# Editing a minibinder against a Brevundimonas tautomerase-like protein

The target, a tautomerase cis-CaaD-like domain-containing protein from Brevundimonas: MHSITLYLPGEVIEPRVPAGILATYVGALKERATIEFSAHSHAGVSGVIVVMIKPGQESRSWLVTGTPVQTEIRDSIEQAFEAVVAPNVSGGPVVFGLVFSAWGGGEPPPGMPMPIPESWNVLSGPEGRLMDDAFFNEVGMLPG

The starting design, a 67-residue minibinder: SLTPAELAERLERAFEVEREVDRAVNPGGEYAVSIELDDEGIVYVAILDKRTGRVVRSFTVDIPLPQ

Modelled complex:
């Protein structure tokens, strides 16, 4: 894990979860990622693991990579992230990404904000769509 | 890599940077400000057009580790 990218503004995130609580959760996710990447063999990749926490301690995760990863490996990593107990959040979702490289992959270039999981594309028109609170509420309703 | 306490402090500082940038560059509310924080304490700031989500400007801000 190299960095964290925020999919919502800090003024939206701060009232929903204390920074210390969020940081503890991110630390647990980083440890889980180390275990999961070590459990698989793959060519080098880099990307972002996108995480959404919802009220009720629910979480969803999406592995977004520069080159495709086998569905079995992707599902294993996403399920492992979702198994990490999420903090309580209030007032709406908290969405962020963990920037990573694995299996000898190169470092992802900085400054590419908020890579988009392919499954989210059904919510956007041909002009695109701003990823605001309304957008992420609809993401939460997408099938798994 | 950062401990959770170090990450929490840097997140709070990154949120302050975001607010300062927002006030300076986004008085009309027409843009969105996006933040990426790396393990070395560099904050990558992107200014996006709210309608399209496209990056219109980007830069970095250093937030050193707490001592």
């Amino acid at each position: 894990m190299h960095s964290i990218t925020l999919y919502l503004p800090g003024e939206v995130i701060e009232p929903r979860v204390p920074a210390g609580i969020l940081a503890t959760y991110v630390g647990a996710l980083k440890e889980r990622a180390t275990i999961e990447f070590s459990a698989h063999s793959h060519a080098g990749v880099s990307g972002v693991i996108v995480v959404m926490i919802k009220p009720g301690q629910e979480s969803r995760s999406w592995l977004v990579t520069g080159t495709p990863v086998q569905t079995e490996i992707r599902d294993s990593i996403e399920q492992a992230f979702e198994a990490v107990v999420a903090p309580n959040v209030s007032g709406g979702p908290v969405v962020f990404g963990l920037v990573f490289s694995a299996w000898g992959g190169g470092e992802p270039p900085p400054g590419m904000p908020m890579p988009i999981p392919e499954s989210w594309n059904v919510l956007s028109g041909p002009e695109g769509r701003l990823m605001d609170d309304a957008f992420f509420n609809e993401v939460g309703m997408l099938p798994g | 890599s950062l401990t959770p306490a170090e990450l929490a402090e840097r997140l709070e500082r990154a949120f302050e940077v975001e607010r300062e940038v927002d006030r300076a560059v986004n008085p009309g509310g027409e843009y969105a400000v996006s933040i990426e924080l790396d393990d070395e304490g560099i904050v990558y700031v992107a200014i996006l057009d709210k309608r399209t989500g496209r990056v219109v400007r980007s830069f970095t801000v250093d937030i050193p580790l707490p001592q």

The binder's first strand pairs with a target strand along H2, I4 and L6. Its first helix lies against the target's P9 and the largely helical stretch from G10 to V26, and target loops around M114 and L130 border the site.

All structures and binding effects here are predicted, not measured. Each round edits the reference, meaning the best design so far, and is compared with it. Edits always name binder residues.

## Round 1

Does S34F reduce binding to the target?

No, it is predicted to increase it. Serine at this first-strand position only grazes the target's L6 and M114, whereas phenylalanine rests against M114. The added hydrophobic contact probably outweighs the loss of packing between binder V55 and target P113. S34F joins the reference.

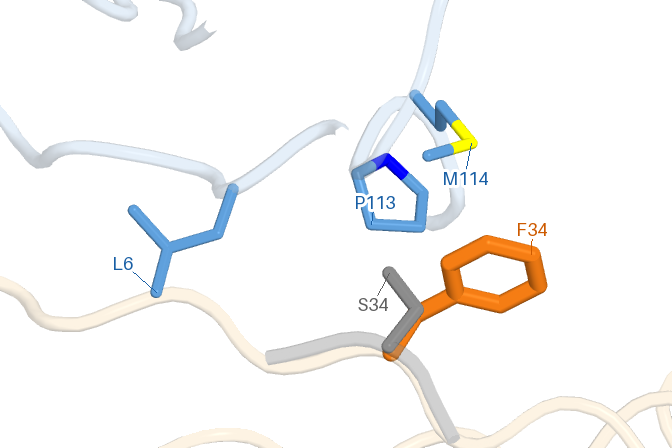
S34F beside target L6, P113 and M114, with the old side chain gray, the new one orange and target residues blue. Dashes in these pictures mark polar contacts in a single prediction; some don't hold up in repeat predictions, and the text doesn't count them.

## Round 2

Do L7M and L11N weaken or strengthen binding?

They greatly weaken predicted binding. In the reference helix, L7 packs against target A23 and V26, while L11 lightly touches target A19, L22 and A23. The variant has no reliable bound position. Polar asparagine may suit this nonpolar patch poorly, but neither edit is isolated. Both are dropped.

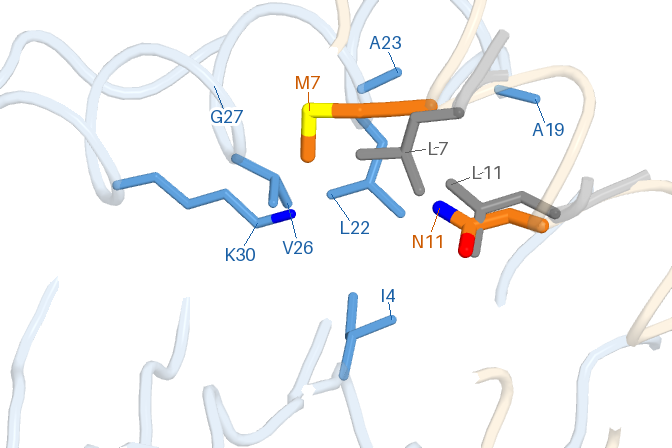
L7M and L11N, overlaid on the reference pose, near target A19, L22, A23 and V26.

## Round 3

What do L37Y and D39T do to the strength of the complex?

They weaken the modelled complex severely. Both positions keep their backbone hydrogen bonds, but binder position 37 stops packing against target I4, and position 39 loses its salt bridge to target K30. Binder T52 and V55 gain contacts elsewhere without making up the difference. Strand pairing alone seems insufficient, and the reference stays.

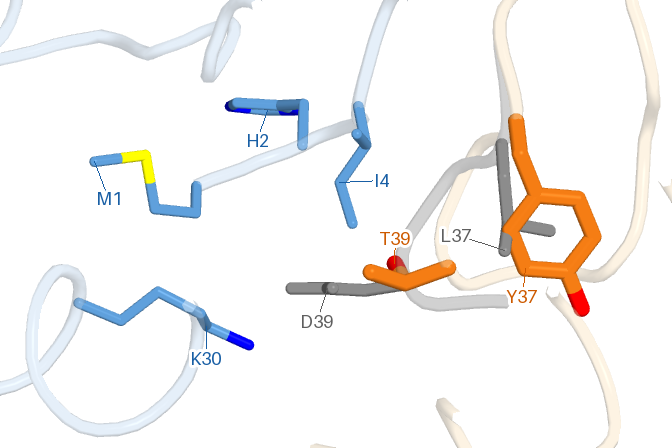
L37Y and D39T with target M1, H2, I4 and K30.

## Round 4

Is binding worse or better with I35V and L37Q?

Far worse, by prediction. Binder I35 and L37 meet target L6 and I4, respectively, through both backbone and side chain. Valine is shorter and glutamine is polar, so either could thin this hydrophobic seam, though the variant cannot be placed confidently enough to tell. Neither is kept.

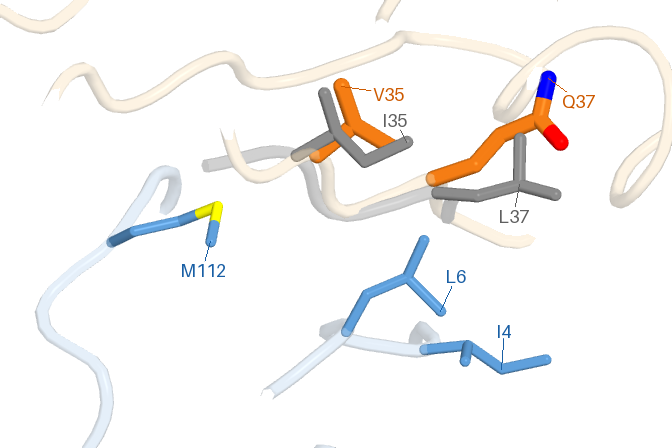
I35V and L37Q with target I4, L6 and M112.

## Round 5

Would you expect A8V and D39N to destabilise the complex?

Yes, a large destabilisation is predicted. Valine touches target A19, as alanine does. Asparagine keeps the backbone bond to target H2, packs against it and bonds to the target's M1 backbone, but loses the salt bridge to target K30. The missing charge is a plausible cause, although valine's bulk may contribute. Both are discarded.

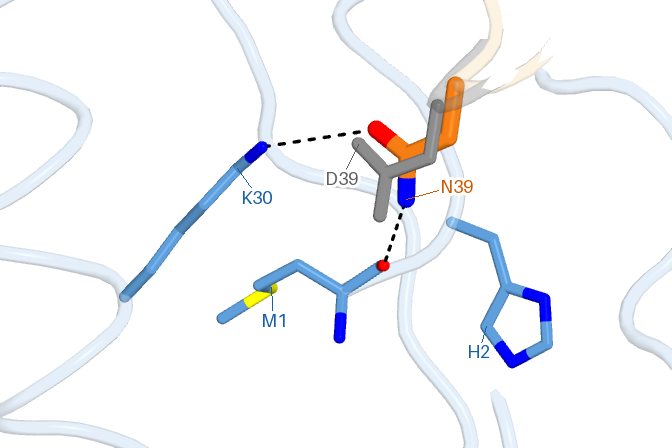
D39N with target M1, H2 and K30.

## Round 6

Do P4L and I35T reduce binding to the target?

Yes, computed binding falls sharply. Leucine in the binder helix settles against target T24, which proline only brushes. Threonine preserves the backbone bond to target L6 but loses isoleucine's packing there. A smaller, polar group probably covers that leucine poorly, though P4L cannot be cleared. The reference is unchanged.

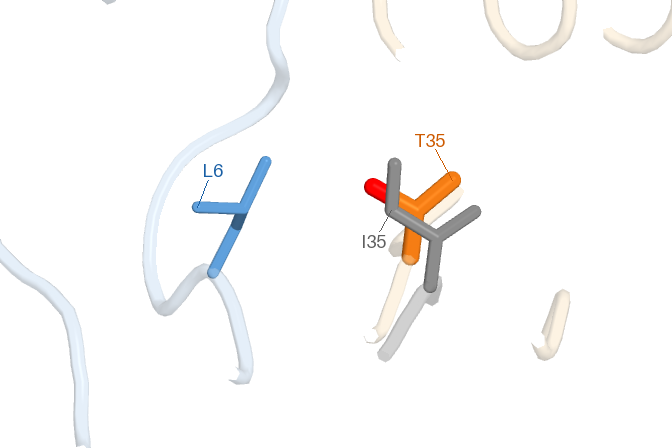
I35T beside target L6.

## Round 7

Does L37Q alone weaken or strengthen binding?

It weakens predicted binding drastically. Leucine packs against target I4 and pairs with its backbone, whereas the glutamine variant finds no dependable pose. This edit is therefore enough to cause a large loss without I35V, suggesting that the position needs a nonpolar side chain. L37 stays.

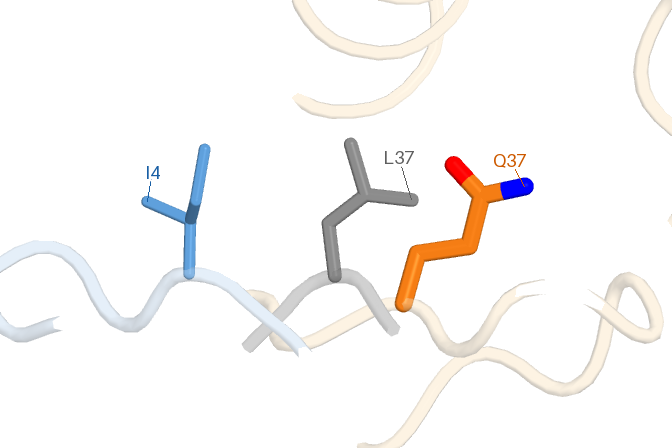
L37Q beside target I4.

## Round 8

What does R19I do to the strength of the complex?

It is predicted to weaken it greatly. R19, on the binder helix, forms a salt bridge with target E14. Isoleucine is shorter and uncharged, and the variant's placement becomes uncertain. The charge pair likely helps anchor the helix, and R19 is retained.

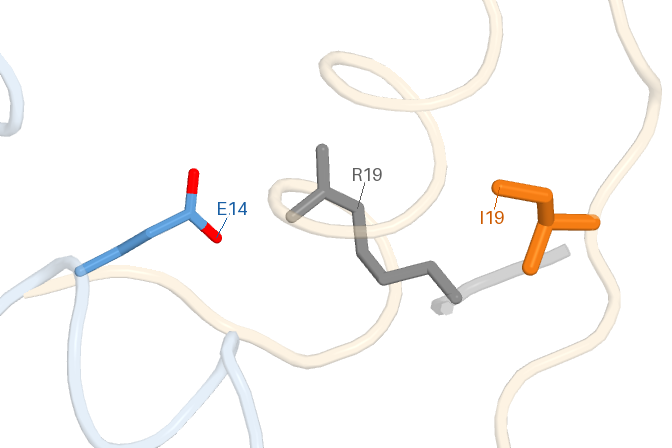
R19I, overlaid on the reference pose, beside target E14.

## Round 9

Is binding worse or better with E12F and L37Y?

Much worse in the model. In the reference, E12 lies against target A19 and L37 against target I4; with the aromatic replacements, no trustworthy arrangement emerges. L37Y also features in round 3, which hints that tyrosine fits poorly, but each time it has a companion edit. Neither edit carries forward.

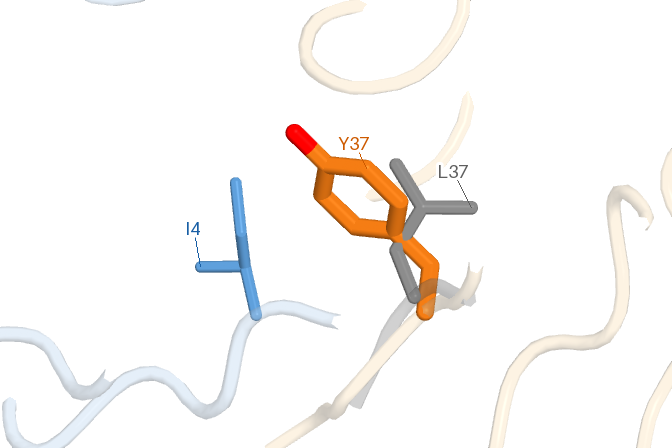
L37Y beside target I4.

## Round 10

Would you expect E18Y to destabilise the complex?

Yes, the modelled complex is strongly destabilised. Glutamate on the binder helix touches target P9 and hydrogen-bonds to the target's G10 backbone. Tyrosine spreads across target P9, G10 and E11 but loses that bond. Broader contact apparently cannot replace a well-placed hydrogen bond, and E18 remains.

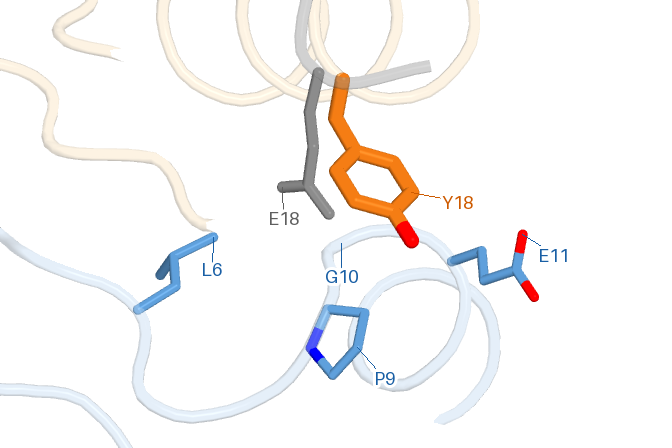
E18Y with target L6, P9, G10 and E11.

## Round 11

Do A8H and L11R reduce binding to the target?

Yes, expected binding drops steeply. Binder A8 sits against target A19, and L11 skims target A19, L22 and A23. The variant's contacts cannot be read with confidence. Histidine may crowd the helix interface, or arginine may bring charge into nonpolar surroundings. Both are set aside.

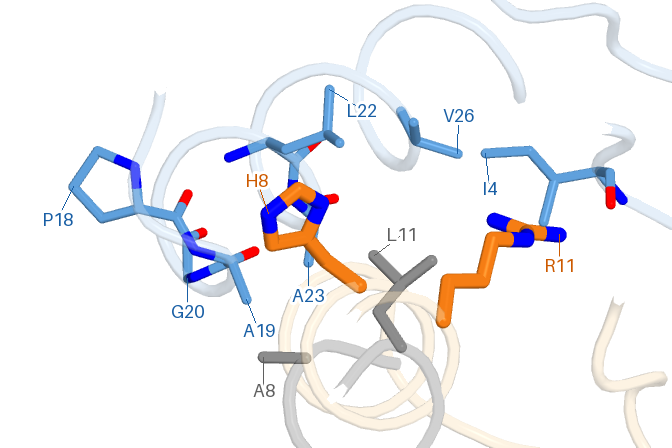
A8H and L11R, overlaid on the reference pose, near target A19, G20, L22 and A23.

## Round 12

Do L11A and E36D weaken or strengthen binding?

They weaken computed binding by a wide margin. Binder L11 touches the target helix only lightly, while E36 hydrogen-bonds to target S3 and packs against target S3 and T5. Shorter side chains might leave a cavity or put that bond out of reach, but no reliable pose is available to show which. The reference stands.

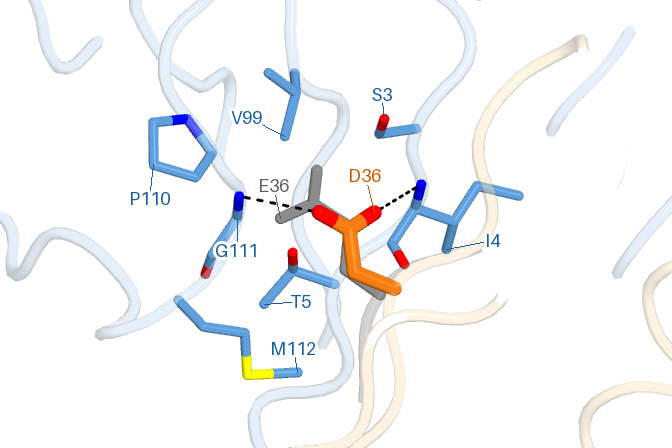
E36D with target S3, I4, T5 and the P110 to M112 loop segment.

## Round 13

What do F15Y and A32V do to the strength of the complex?

They strengthen the predicted complex. Tyrosine on the binder helix keeps phenylalanine's contacts with target G10 and E14 but gives up target L6 and I13. Valine on the first strand reaches target P9, where alanine makes no lasting contact. Binder E18 also gains packing with target G10 and a bond to the target's E11 backbone, while approaching that residue's like charge.

The new hydrophobic contact and the closer fit of binder E18 may explain the gain, but neither edit can take sole credit. Both enter the reference.

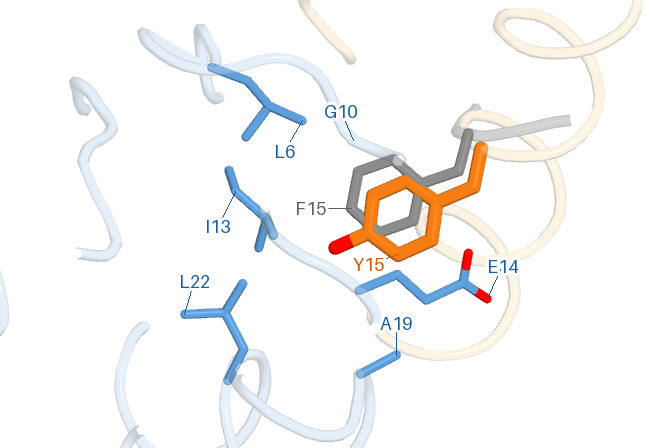
F15Y with target L6, G10, I13 and E14.

## Round 14

Is binding worse or better with T60S?

Neither; predicted binding is about the same. This position on the binder's third strand makes no persistent target contact as threonine or serine, so losing a methyl group probably matters little. The reference keeps T60.

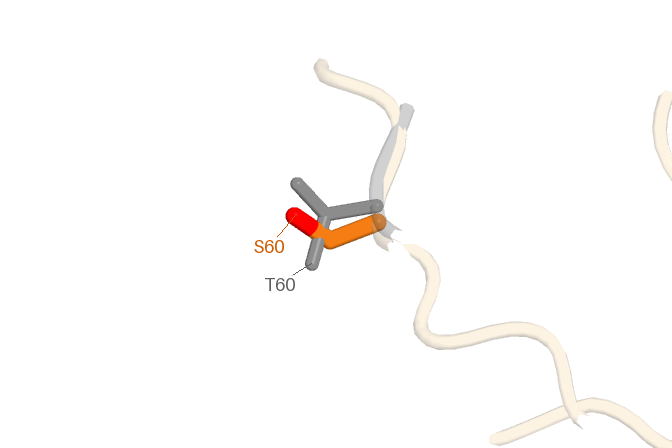
T60S, with no target residue near enough to be drawn.

## Round 15

Would you expect Y44H and D62H to destabilise the complex?

No, the complex is predicted to be more stable. Tyrosine on the second strand packs against target P110, whereas histidine only grazes target M112. Binder position 62 has no steady contact before or after.

Elsewhere, binder F34 gains packing with target L130, and binder T52 and R54 bond to the backbones of target R129 and E127, respectively. Binder E36 loses some contacts. The edited residues' own contacts do not explain the gain, which may come from a shift toward this target loop. Both edits are carried forward.

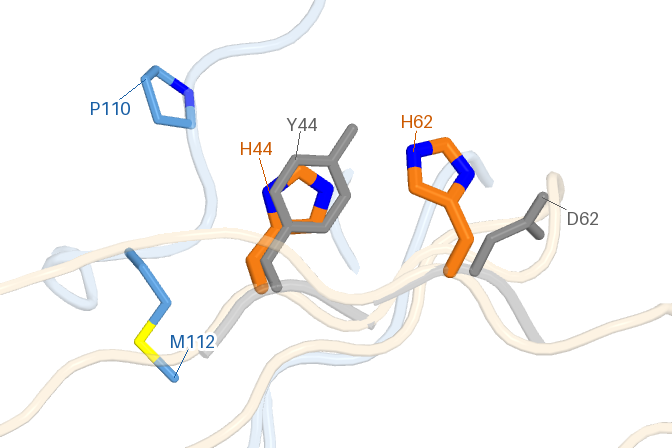
Y44H and D62H with target P110 and M112.

## Round 16

Does F34S reduce binding to the target?

Yes, modelled binding is greatly reduced. Binder F34 now nestles among target Y7, L8, P9, M114 and L130, while serine merely brushes target T5, L6, M112 and M114. Binder E18 loses its round 13 contacts, although binder Y15 and L37 regain packing with target L6 and I4. This reversal supports a role for the ring as a hydrophobic anchor, and F34 stays.

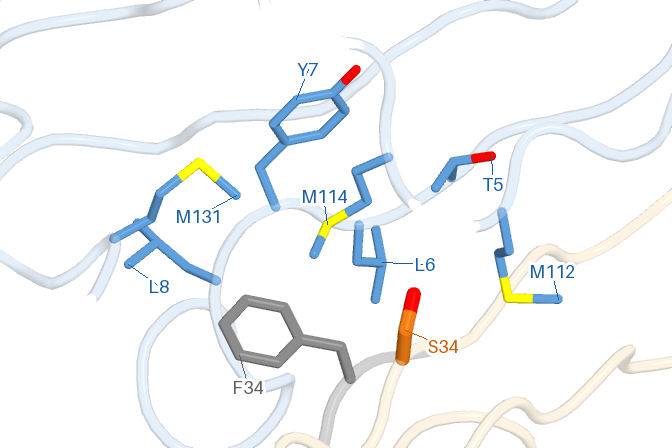
F34S with target T5, L6, Y7, L8, M112 and M114.

## The overall design

The best design comes from round 15 and carries F15Y, A32V, S34F, Y44H and D62H. Its predicted binding is far better than the starting design's, and its interface is modelled with confidence.

Its sequence: SLTPAELAERLERAYEVEREVDRAVNPGGEYVVFIELDDEGIVHVAILDKRTGRVVRSFTVHIPLPQ

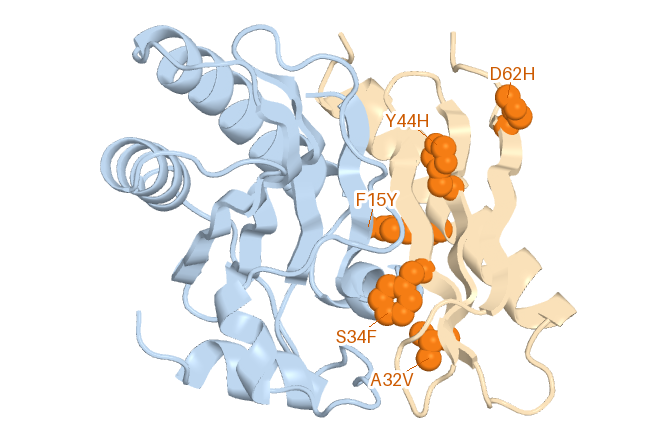
The whole final complex, with the target pale blue, the binder pale orange and side chains that differ from the start as orange spheres.

## What does this target want from a binder?

The predictions favor a paired strand backed by hydrophobic side chains: phenylalanine at binder position 34, isoleucine at 35 against target L6, and leucine at 37 opposite target I4. On the binder helix, they favor glutamate at 18 to hydrogen-bond with the target backbone and arginine at 19 to pair with target E14. Single edits support positions 18, 19, 34 and 37, although L37 shows only its backbone bond in the final design.

Paired edits suggest, less firmly, keeping binder L7, A8 and L11 facing the nonpolar target helix, E36 beside target S3, and D39, whose salt bridge is absent from the final model. Binder Y15 with V32, and H44 with H62, are favored as pairs, the latter alongside new backbone bonds to the target loop around R129.

The predictions argue against shrinking the ring at binder position 34, placing polar side chains along the hydrophobic seam, or trading the helix's hydrogen bond and salt bridge for nonpolar bulk.